Design review of a minibinder against a bacterial anti-sigma factor antagonist

The starting design is a 75-residue minibinder that rests its first and fourth helices on a mostly helical face of the target, a bacterial anti-sigma factor antagonist. All structures here are modelled, and the effects on binding are computed estimates that have not been tested experimentally.

Target sequence: MKFTVDHDDNVVIFTLKEQRLDSSTAPEIKAELLIVCQPTISALVVDLSRVDYADSSCLSALLLAYRQLRDHNIPIALVGVRETIRNLFRISQMEWLFGFYPTVKAAMQELQAQSSS

Starting design: MKISEEEKQEIISAYSKFMGSFVMGDDDPSDAFEEVFENVTGFSDDADAVDWFYDNDDEDEQLVVAIDIIIDIFQ

Predicted starting complex, target first:
Amino acid sequence: MKFTVDHDDNVVIFTLKEQRLDSSTAPEIKAELLIVCQPTISALVVDLSRVDYADSSCLSALLLAYRQLRDHNIPIALVGVRETIRNLFRISQMEWLFGFYPTVKAAMQELQAQSSS
Amino acid sequence: MKISEEEKQEIISAYSKFMGSFVMGDDDPSDAFEEVFENVTGFSDDADAVDWFYDNDDEDEQLVVAIDIIIDIFQ
């Protein structure tokens, strides 16, 4: 199984189960990411804590998800992103598009804080 | 092929403009990047450029990631 999708109220939690995200796995993940990016959700949480390696195909999928959700002001939280993978977000100038958190719990706490301000 | 640091920064600057336009929903955001890329490198086909970057031992990771993202989005 390449991923799971869970819901907590209107928050979608997309959990990647693969340790390696490359061009062989990215098309299926991209398709499902874009399916869950509906205008009715309140946030997307993408859990990358099991991912050891990612390339540009992972970044492209997340960029398209961001573009699909931006018109509805729906935030995307990335969880457990390893430093080598986070560096890809920095050099591609995509780091500012997402919130980065160590755990799903931390991401959910921040999303609640944003709604109460 | 090797490009100067100044030429590399020119491509990265064009990528920054693409990224800003693309995330704002521009219908055709890649034209300006592709023009700068062709002017600096001489490549008019992104696939040829990617092959060139992957064939070089001292490839710049920032440039490789940038061109790969453009290709992945517009395939």

On the binder's helix 1, Y15 hydrogen-bonds to the backbone of target S92, and S16 to target Q93. Binder M19, F22 and V23 cover a largely nonpolar patch that includes target L63, L64, Y66, M94, W96 and L97. Helix 4 lies against target L59, S60, L63 and I91. Each candidate mutates the best design so far and is compared with it.

1. Y15N + V23L is predicted to weaken binding sharply. Both sites are on helix 1, where Y15 lay against target S92 and Q93, and V23 against target Y66, W96 and L97. Asparagine is much shorter than tyrosine, and leucine branches differently from valine. The model cannot place this binder reliably, and either change could be responsible. Neither is kept.

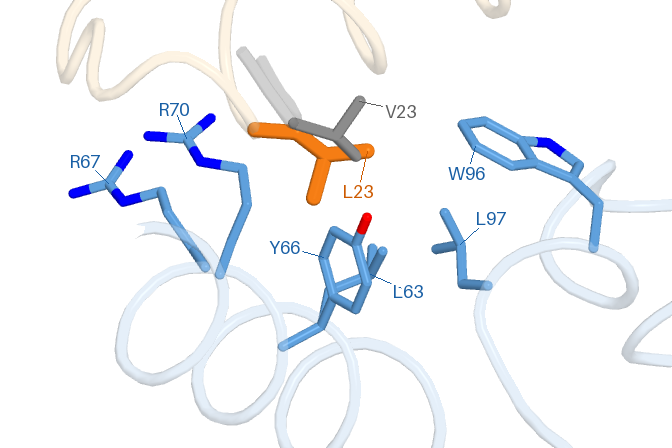
V23L is shown near target Y66, W96 and L97, with the old side chain gray, the new one orange and target residues blue. In every panel, a dashed line is a polar contact in that particular model; the discussion ignores those that don't recur across predictions.

2. With V64E + D68S, on helix 4, the modelled interface improves. V64 had no stable contact, whereas E64 lies against target S56, S57 and S60 and makes a backbone hydrogen bond with S56. A longer, polar side chain plausibly suits these serines. Binder position 68 only grazes target S56, before and after. The binder also shifts: its E59 gains a salt bridge to target R67, and its D60 and L63 reach target L64 and S60 respectively, while contacts with target M94 and W96 and a backbone hydrogen bond to R67 are lost. Both mutations are carried forward.

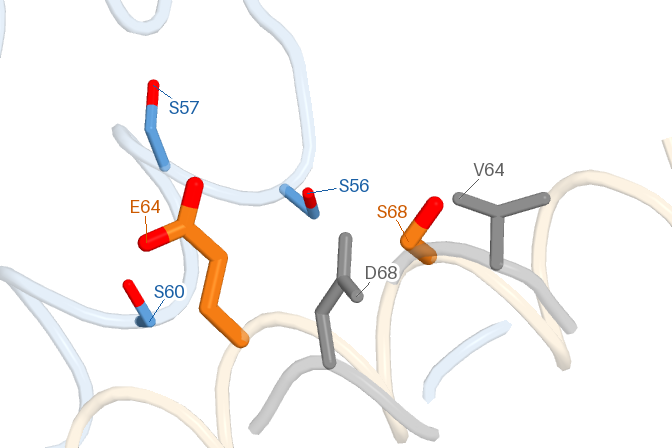
V64E + D68S is shown with target S56, S57 and S60, the old binder laid onto the new pose.

3. G20L + V23I, on helix 1, leaves predicted binding about the same. Binder position 20 stays clear of the target. I23 keeps valine's contacts with target Y66, L97 and R70 and also reaches target L63, while binder E64 loses touch with target S60. There appears to be room for the extra methyl group, but the pair is not adopted.

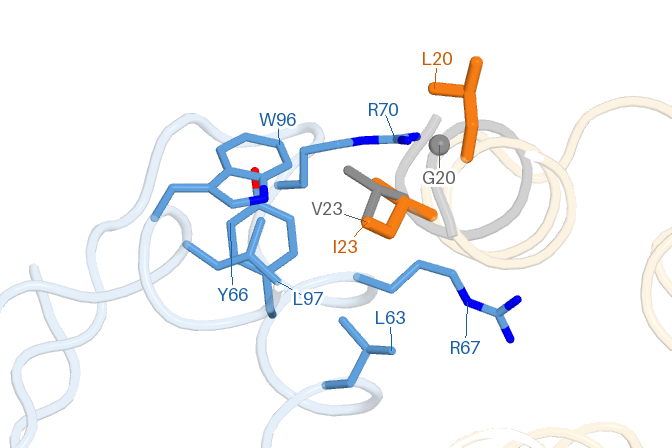
G20L + V23I is shown near target L63, Y66, R70 and L97.

4. E64R + I67A is predicted to diminish binding. On helix 4, E64 met the target's serines, and I67 rested on target S56, L59 and S60. Neither replacement holds a lasting contact. Alanine is probably too short to fill isoleucine's space, and arginine may fit the serines poorly, but the two effects cannot be separated. Both are dropped.

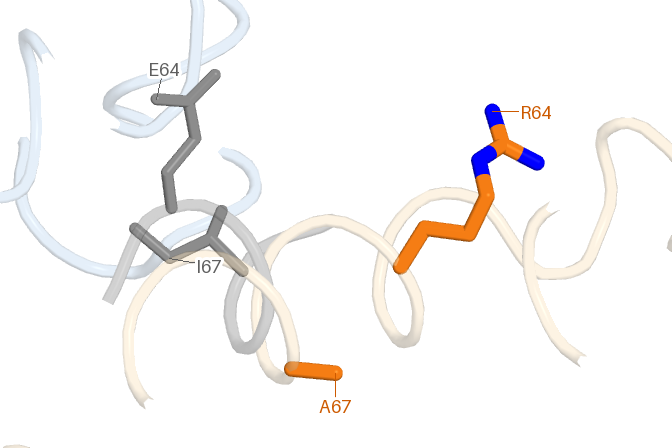
E64R + I67A is shown with the old binder laid onto the new pose and no target residue close enough to draw.

5. The modelled interface deteriorates severely with S16Q + L63N + E64Y. Binder S16, on helix 1, hydrogen-bonded to target Q93. On helix 4, L63 packed against target S60, L63 and L64, and E64 against the serines. No dependable pose emerges. Putting a polar amide against leucines is one plausible cost, and the larger residues at binder positions 16 and 64 may be others. The candidate is set aside.

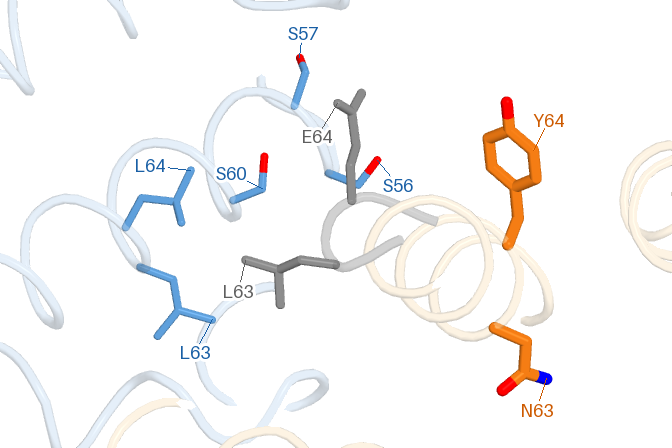
L63N + E64Y is shown with target S56, S57, S60, L63 and L64, the variant laid onto the earlier design's pose.

6. Y15A + I70V is predicted to bind far more weakly. Alanine removes the helix 1 ring and hydroxyl that engaged target S92 and Q93, while valine shortens the helix 4 side chain that rested on target I91. Both take material away from the same stretch of the target, which may explain why the binder's placement becomes uncertain. Neither is retained.

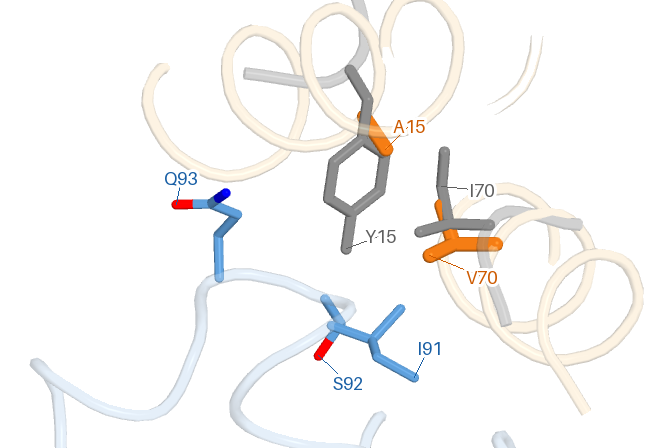
Y15A + I70V is shown beside target I91, S92 and Q93.

7. I12F + S16A + L63Y is predicted to weaken binding. On helix 1, F12 meets target Q93 more fully than isoleucine did, but A16 has no hydroxyl to hydrogen-bond with it. On helix 4, Y63 gives up leucine's packing against target S60, L63 and L64 for a hydrogen bond to target R67. Binder V23 regains target W96. The losses seem to outweigh the gains, and the best design so far stands.

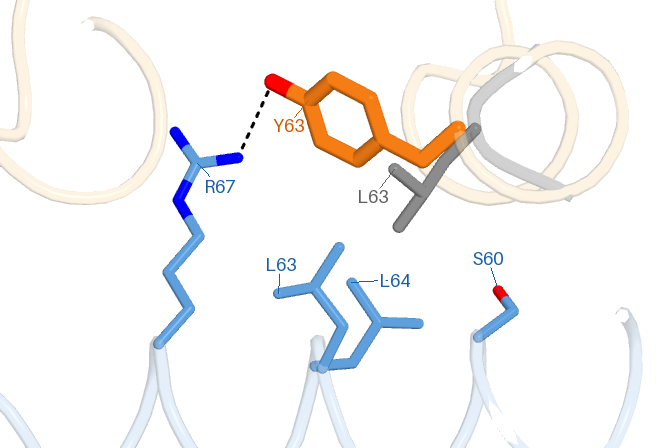
L63Y is shown with target S60, L63, L64 and R67.

8. For Y15N + F22Y, the modelled interface deteriorates greatly, and the model finds no convincing pose. Helix 1 again loses the tyrosine at target S92, and a hydroxyl is added to the ring that lay on target L63, L64 and R67. Since Y15N also appeared in candidate 1, this says little about F22Y alone. Both are discarded.

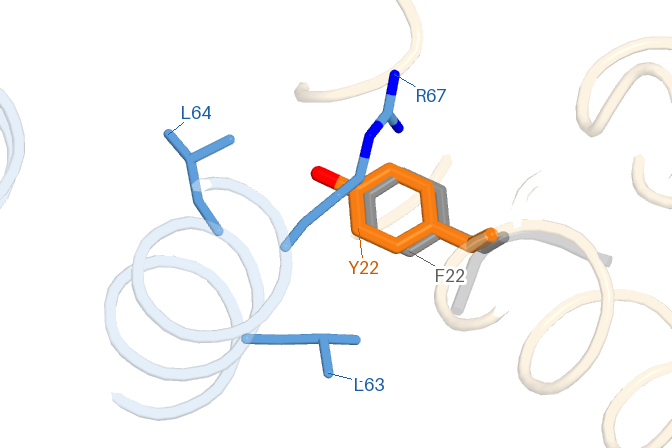
F22Y is shown beside target L63, L64 and R67.

9. Y15L + E59R is predicted to diminish binding drastically. Leucine keeps helix 1 hydrophobic here, but its side chain cannot hydrogen-bond to the backbone of target S92. On helix 4, arginine replaces the salt-bridge partner of target R67 with a like charge. Either could account for the lack of a trustworthy pose, and neither is kept.

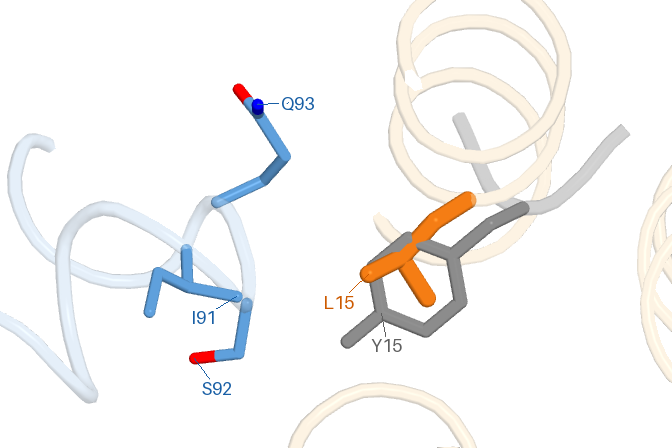
Y15L is shown beside target I91, S92 and Q93.

10. M19L + V23I + N39L is predicted to strengthen binding. On helix 1, L19 keeps methionine's contact with target L63 and adds target Q93. I23 also reaches target L63, though the backbone hydrogen bond to target R70 goes, as does binder E64's contact with target S60. Binder position 39, on helix 2, stays off the interface. Branched aliphatic side chains may fit around target L63 more snugly, but V23I brought no net gain alongside G20L, and no single mutation can be credited. All three are carried forward.

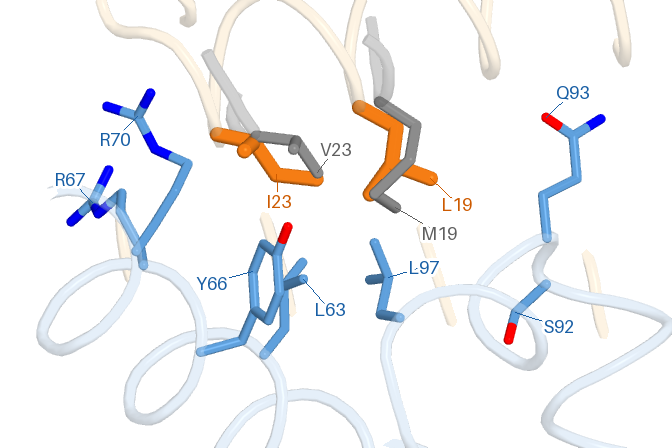
M19L + V23I is shown with target L63, Y66, R70, Q93 and L97.

11. The candidate with F22H + D60N is predicted to bind more weakly. On helix 1, H22 retains a backbone hydrogen bond with target R67 but loses phenylalanine's packing on target L63, L64 and R67. The smaller, more polar ring is probably a poorer cover for leucines. On helix 4, N60 only brushes target L64, where aspartate packed against it. The pair is dropped.

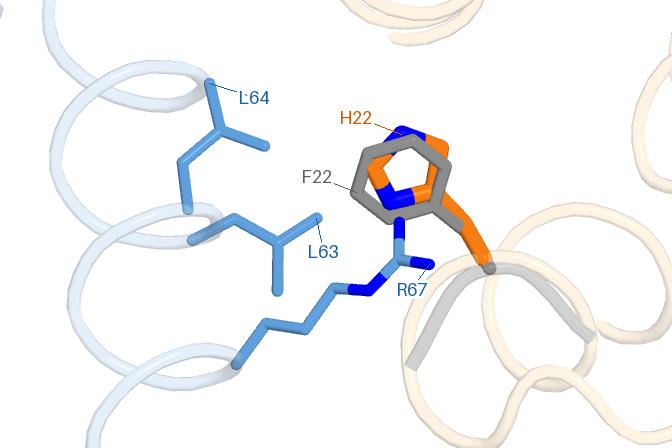
F22H is shown with target L63, L64 and R67.

12. E6K + F33L is predicted to boost binding. Neither site, on helices 1 and 2 respectively, has a stable target contact before or after. Elsewhere, binder D60 leaves target L64 and forms a salt bridge with target K30, and binder F22 loses its backbone hydrogen bond to target R67. The new charge pair may help, though any effect of the mutations appears indirect. Both are kept.

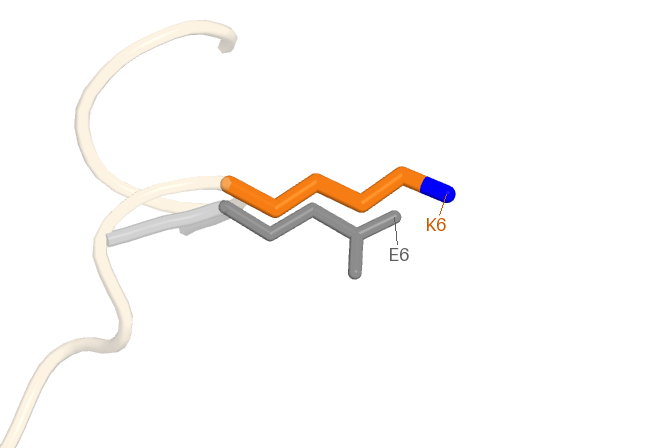
E6K is shown, with no target residue near enough to draw.

13. With I12K + F22E, the modelled interface deteriorates badly. These helix 1 positions packed on target Q93 and on target L63, L64 and R67 respectively, and neither charged replacement stays in contact. The binder shifts, its D27 and D28 meeting target Y66 and D28 pairing with target R70. Meanwhile binder S16 loses target Q93, and binder L19 and I23 leave target L63. Glutamate would be costly to bury against leucines, which may contribute to the rearrangement. The candidate is not pursued.

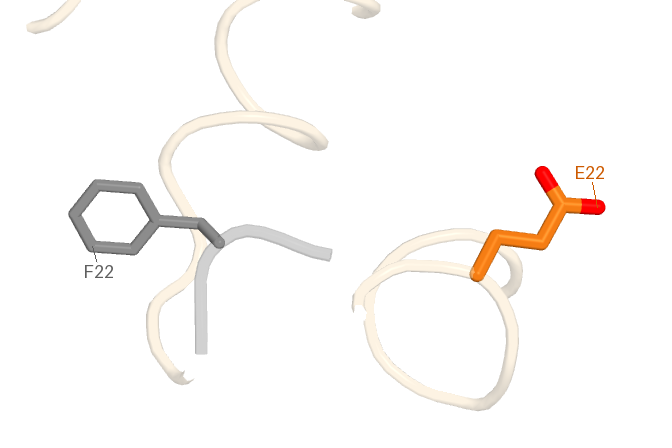
F22E is shown with the old binder laid onto the new pose and no target residue within drawing range.

14. E64M + I67V, on helix 4, makes little difference to predicted binding. M64 keeps the backbone hydrogen bond and packing at target S56 and S57 and adds target S60. V67 releases that serine but still meets target S56 and L59, and binder D60 regains target L64. This suggests that binder position 64 need not be acidic. Neither mutation is adopted.

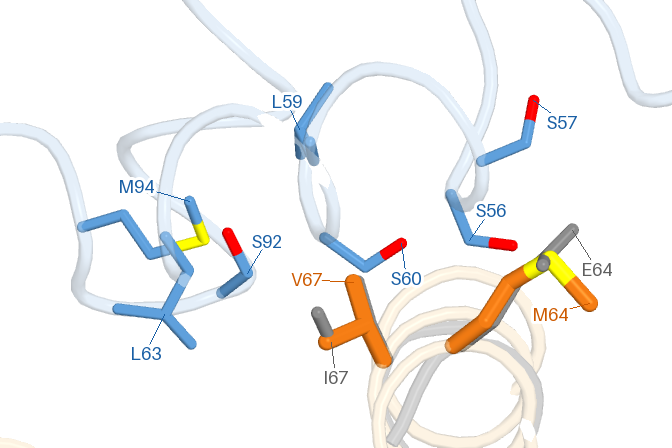
E64M + I67V is shown with target S56, S57, L59 and S60.

15. The modelled interface improves with M24G + G42K. M24, at the end of helix 1, only skimmed target R70, and glycine has no steady contact. Binder position 42, on helix 2, is off the interface with either residue. The contacts do not explain the gain. Both mutations are carried forward.

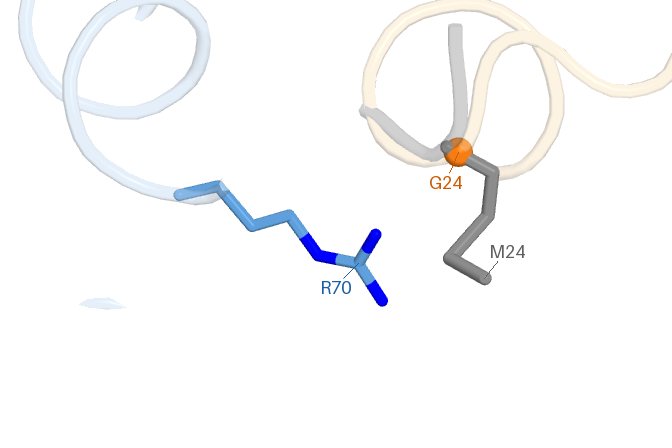
M24G is shown near target R70.

16. I12L + Q75W is predicted to diminish binding. On helix 1, L12 keeps only a faint contact with target Q93, where isoleucine packed against it. At the binder's C-terminus, W75 extends glutamine's contact with target I91 to target N87 and L88, and binder I23 recovers its backbone hydrogen bond to target R70. Looser packing at target Q93 may be the cost, but a poor tryptophan fit cannot be excluded. Both are dropped.

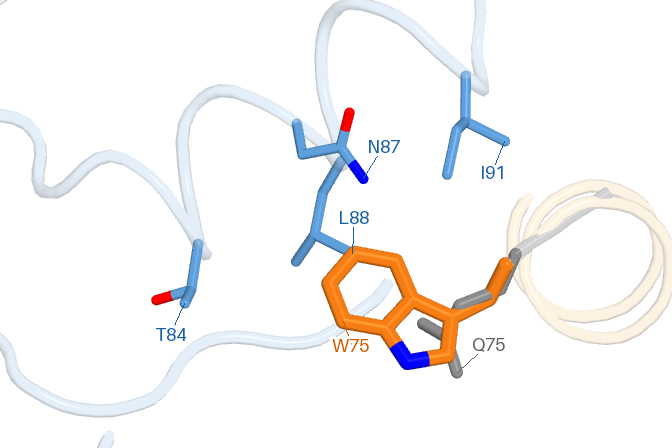
Q75W is shown with target T84, N87, L88 and I91.

17. Predicted binding is essentially unchanged by G20L + S68H. L20, on helix 1, now reaches target W96, while H68, on helix 4, grazes target S56 as serine did. Binder D60 and E64 regain target L64 and S60 respectively. These additions bring no evident net benefit, and the pair is left out.

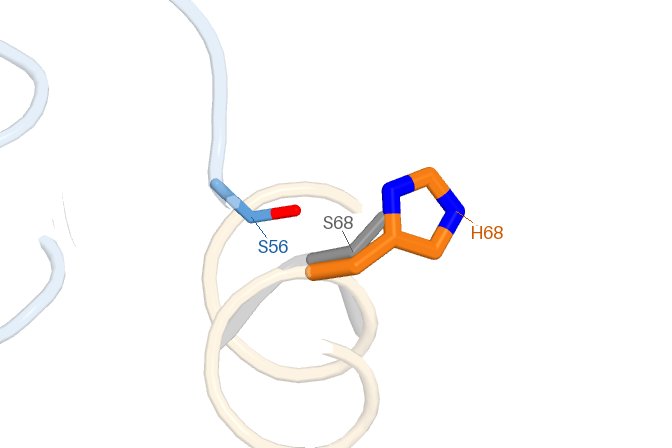
S68H is shown beside target S56.

18. M1N + P29A is predicted to bind more tightly. Neither the N-terminal residue nor position 29, on helix 2, engages the target before or after. Alanine may suit the binder's helix better than proline, but the contacts offer no explanation. Both mutations are kept.

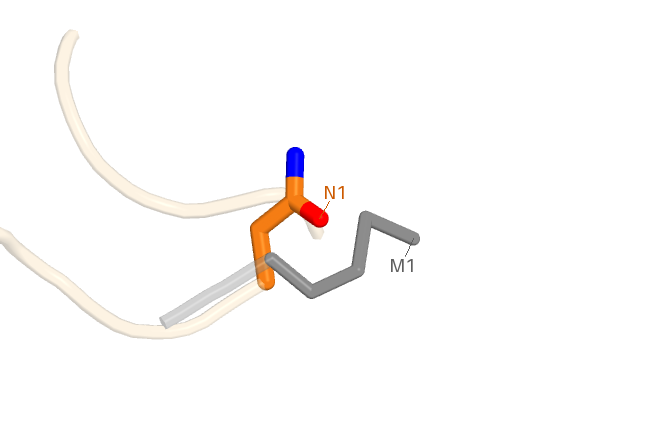
M1N is shown, with no target residue close enough to draw.

Candidate 18 is the best design overall. It carries M1N + E6K + M19L + V23I + M24G + P29A + F33L + N39L + G42K + V64E + D68S, has a confidently modelled interface, and is predicted to bind far more tightly than the starting design.

Final design: NKISEKEKQEIISAYSKFLGSFIGGDDDASDALEEVFELVTKFSDDADAVDWFYDNDDEDEQLEVAISIIIDIFQ

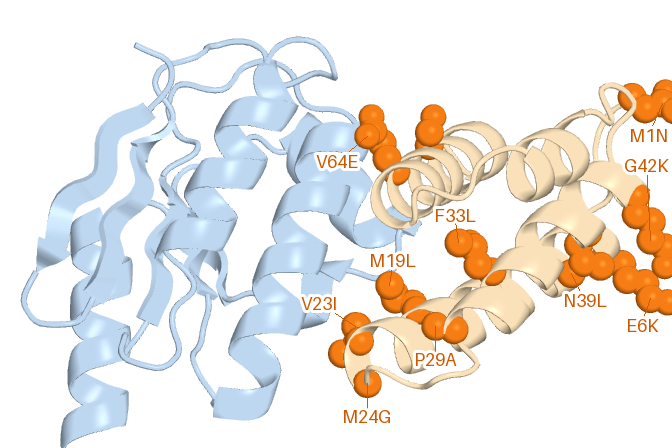
The whole final complex is shown with the target pale blue, the binder pale orange and the side chains that differ from the start as orange spheres.

The predictions favor a binder that covers the hydrophobic patch around target L63 and makes polar contacts at its edges. On helix 1, they favor phenylalanine at 22 against target L63, L64 and R67, flanked by aliphatic L19 and I23. They also favor Y15 and S16 hydrogen-bonding to target S92 and Q93, with I12 packed alongside. Every candidate that replaced Y15 lost a reliable pose, although each carried another mutation.

On helix 4, the predictions favor leucine at 63 against target L63 and L64, a branched aliphatic residue at 67 against target L59, and isoleucines at 70 and 71 against target I91 and L88. Glutamate or methionine at binder position 64 fits the target's serines, while acidic residues at 59 and 60 pair with target R67 and K30.

The changes to avoid, each seen only in combination, are replacing Y15 or S16, putting more polar residues at binder positions 22 or 63, shortening 67 to alanine, and placing arginine at 59 or 64. Extra bulk at binder positions 20, 68 and 75 shows no predicted benefit in the pairs tried. Several predicted gains come with mutations away from the interface, so the rest of the binder also deserves attention.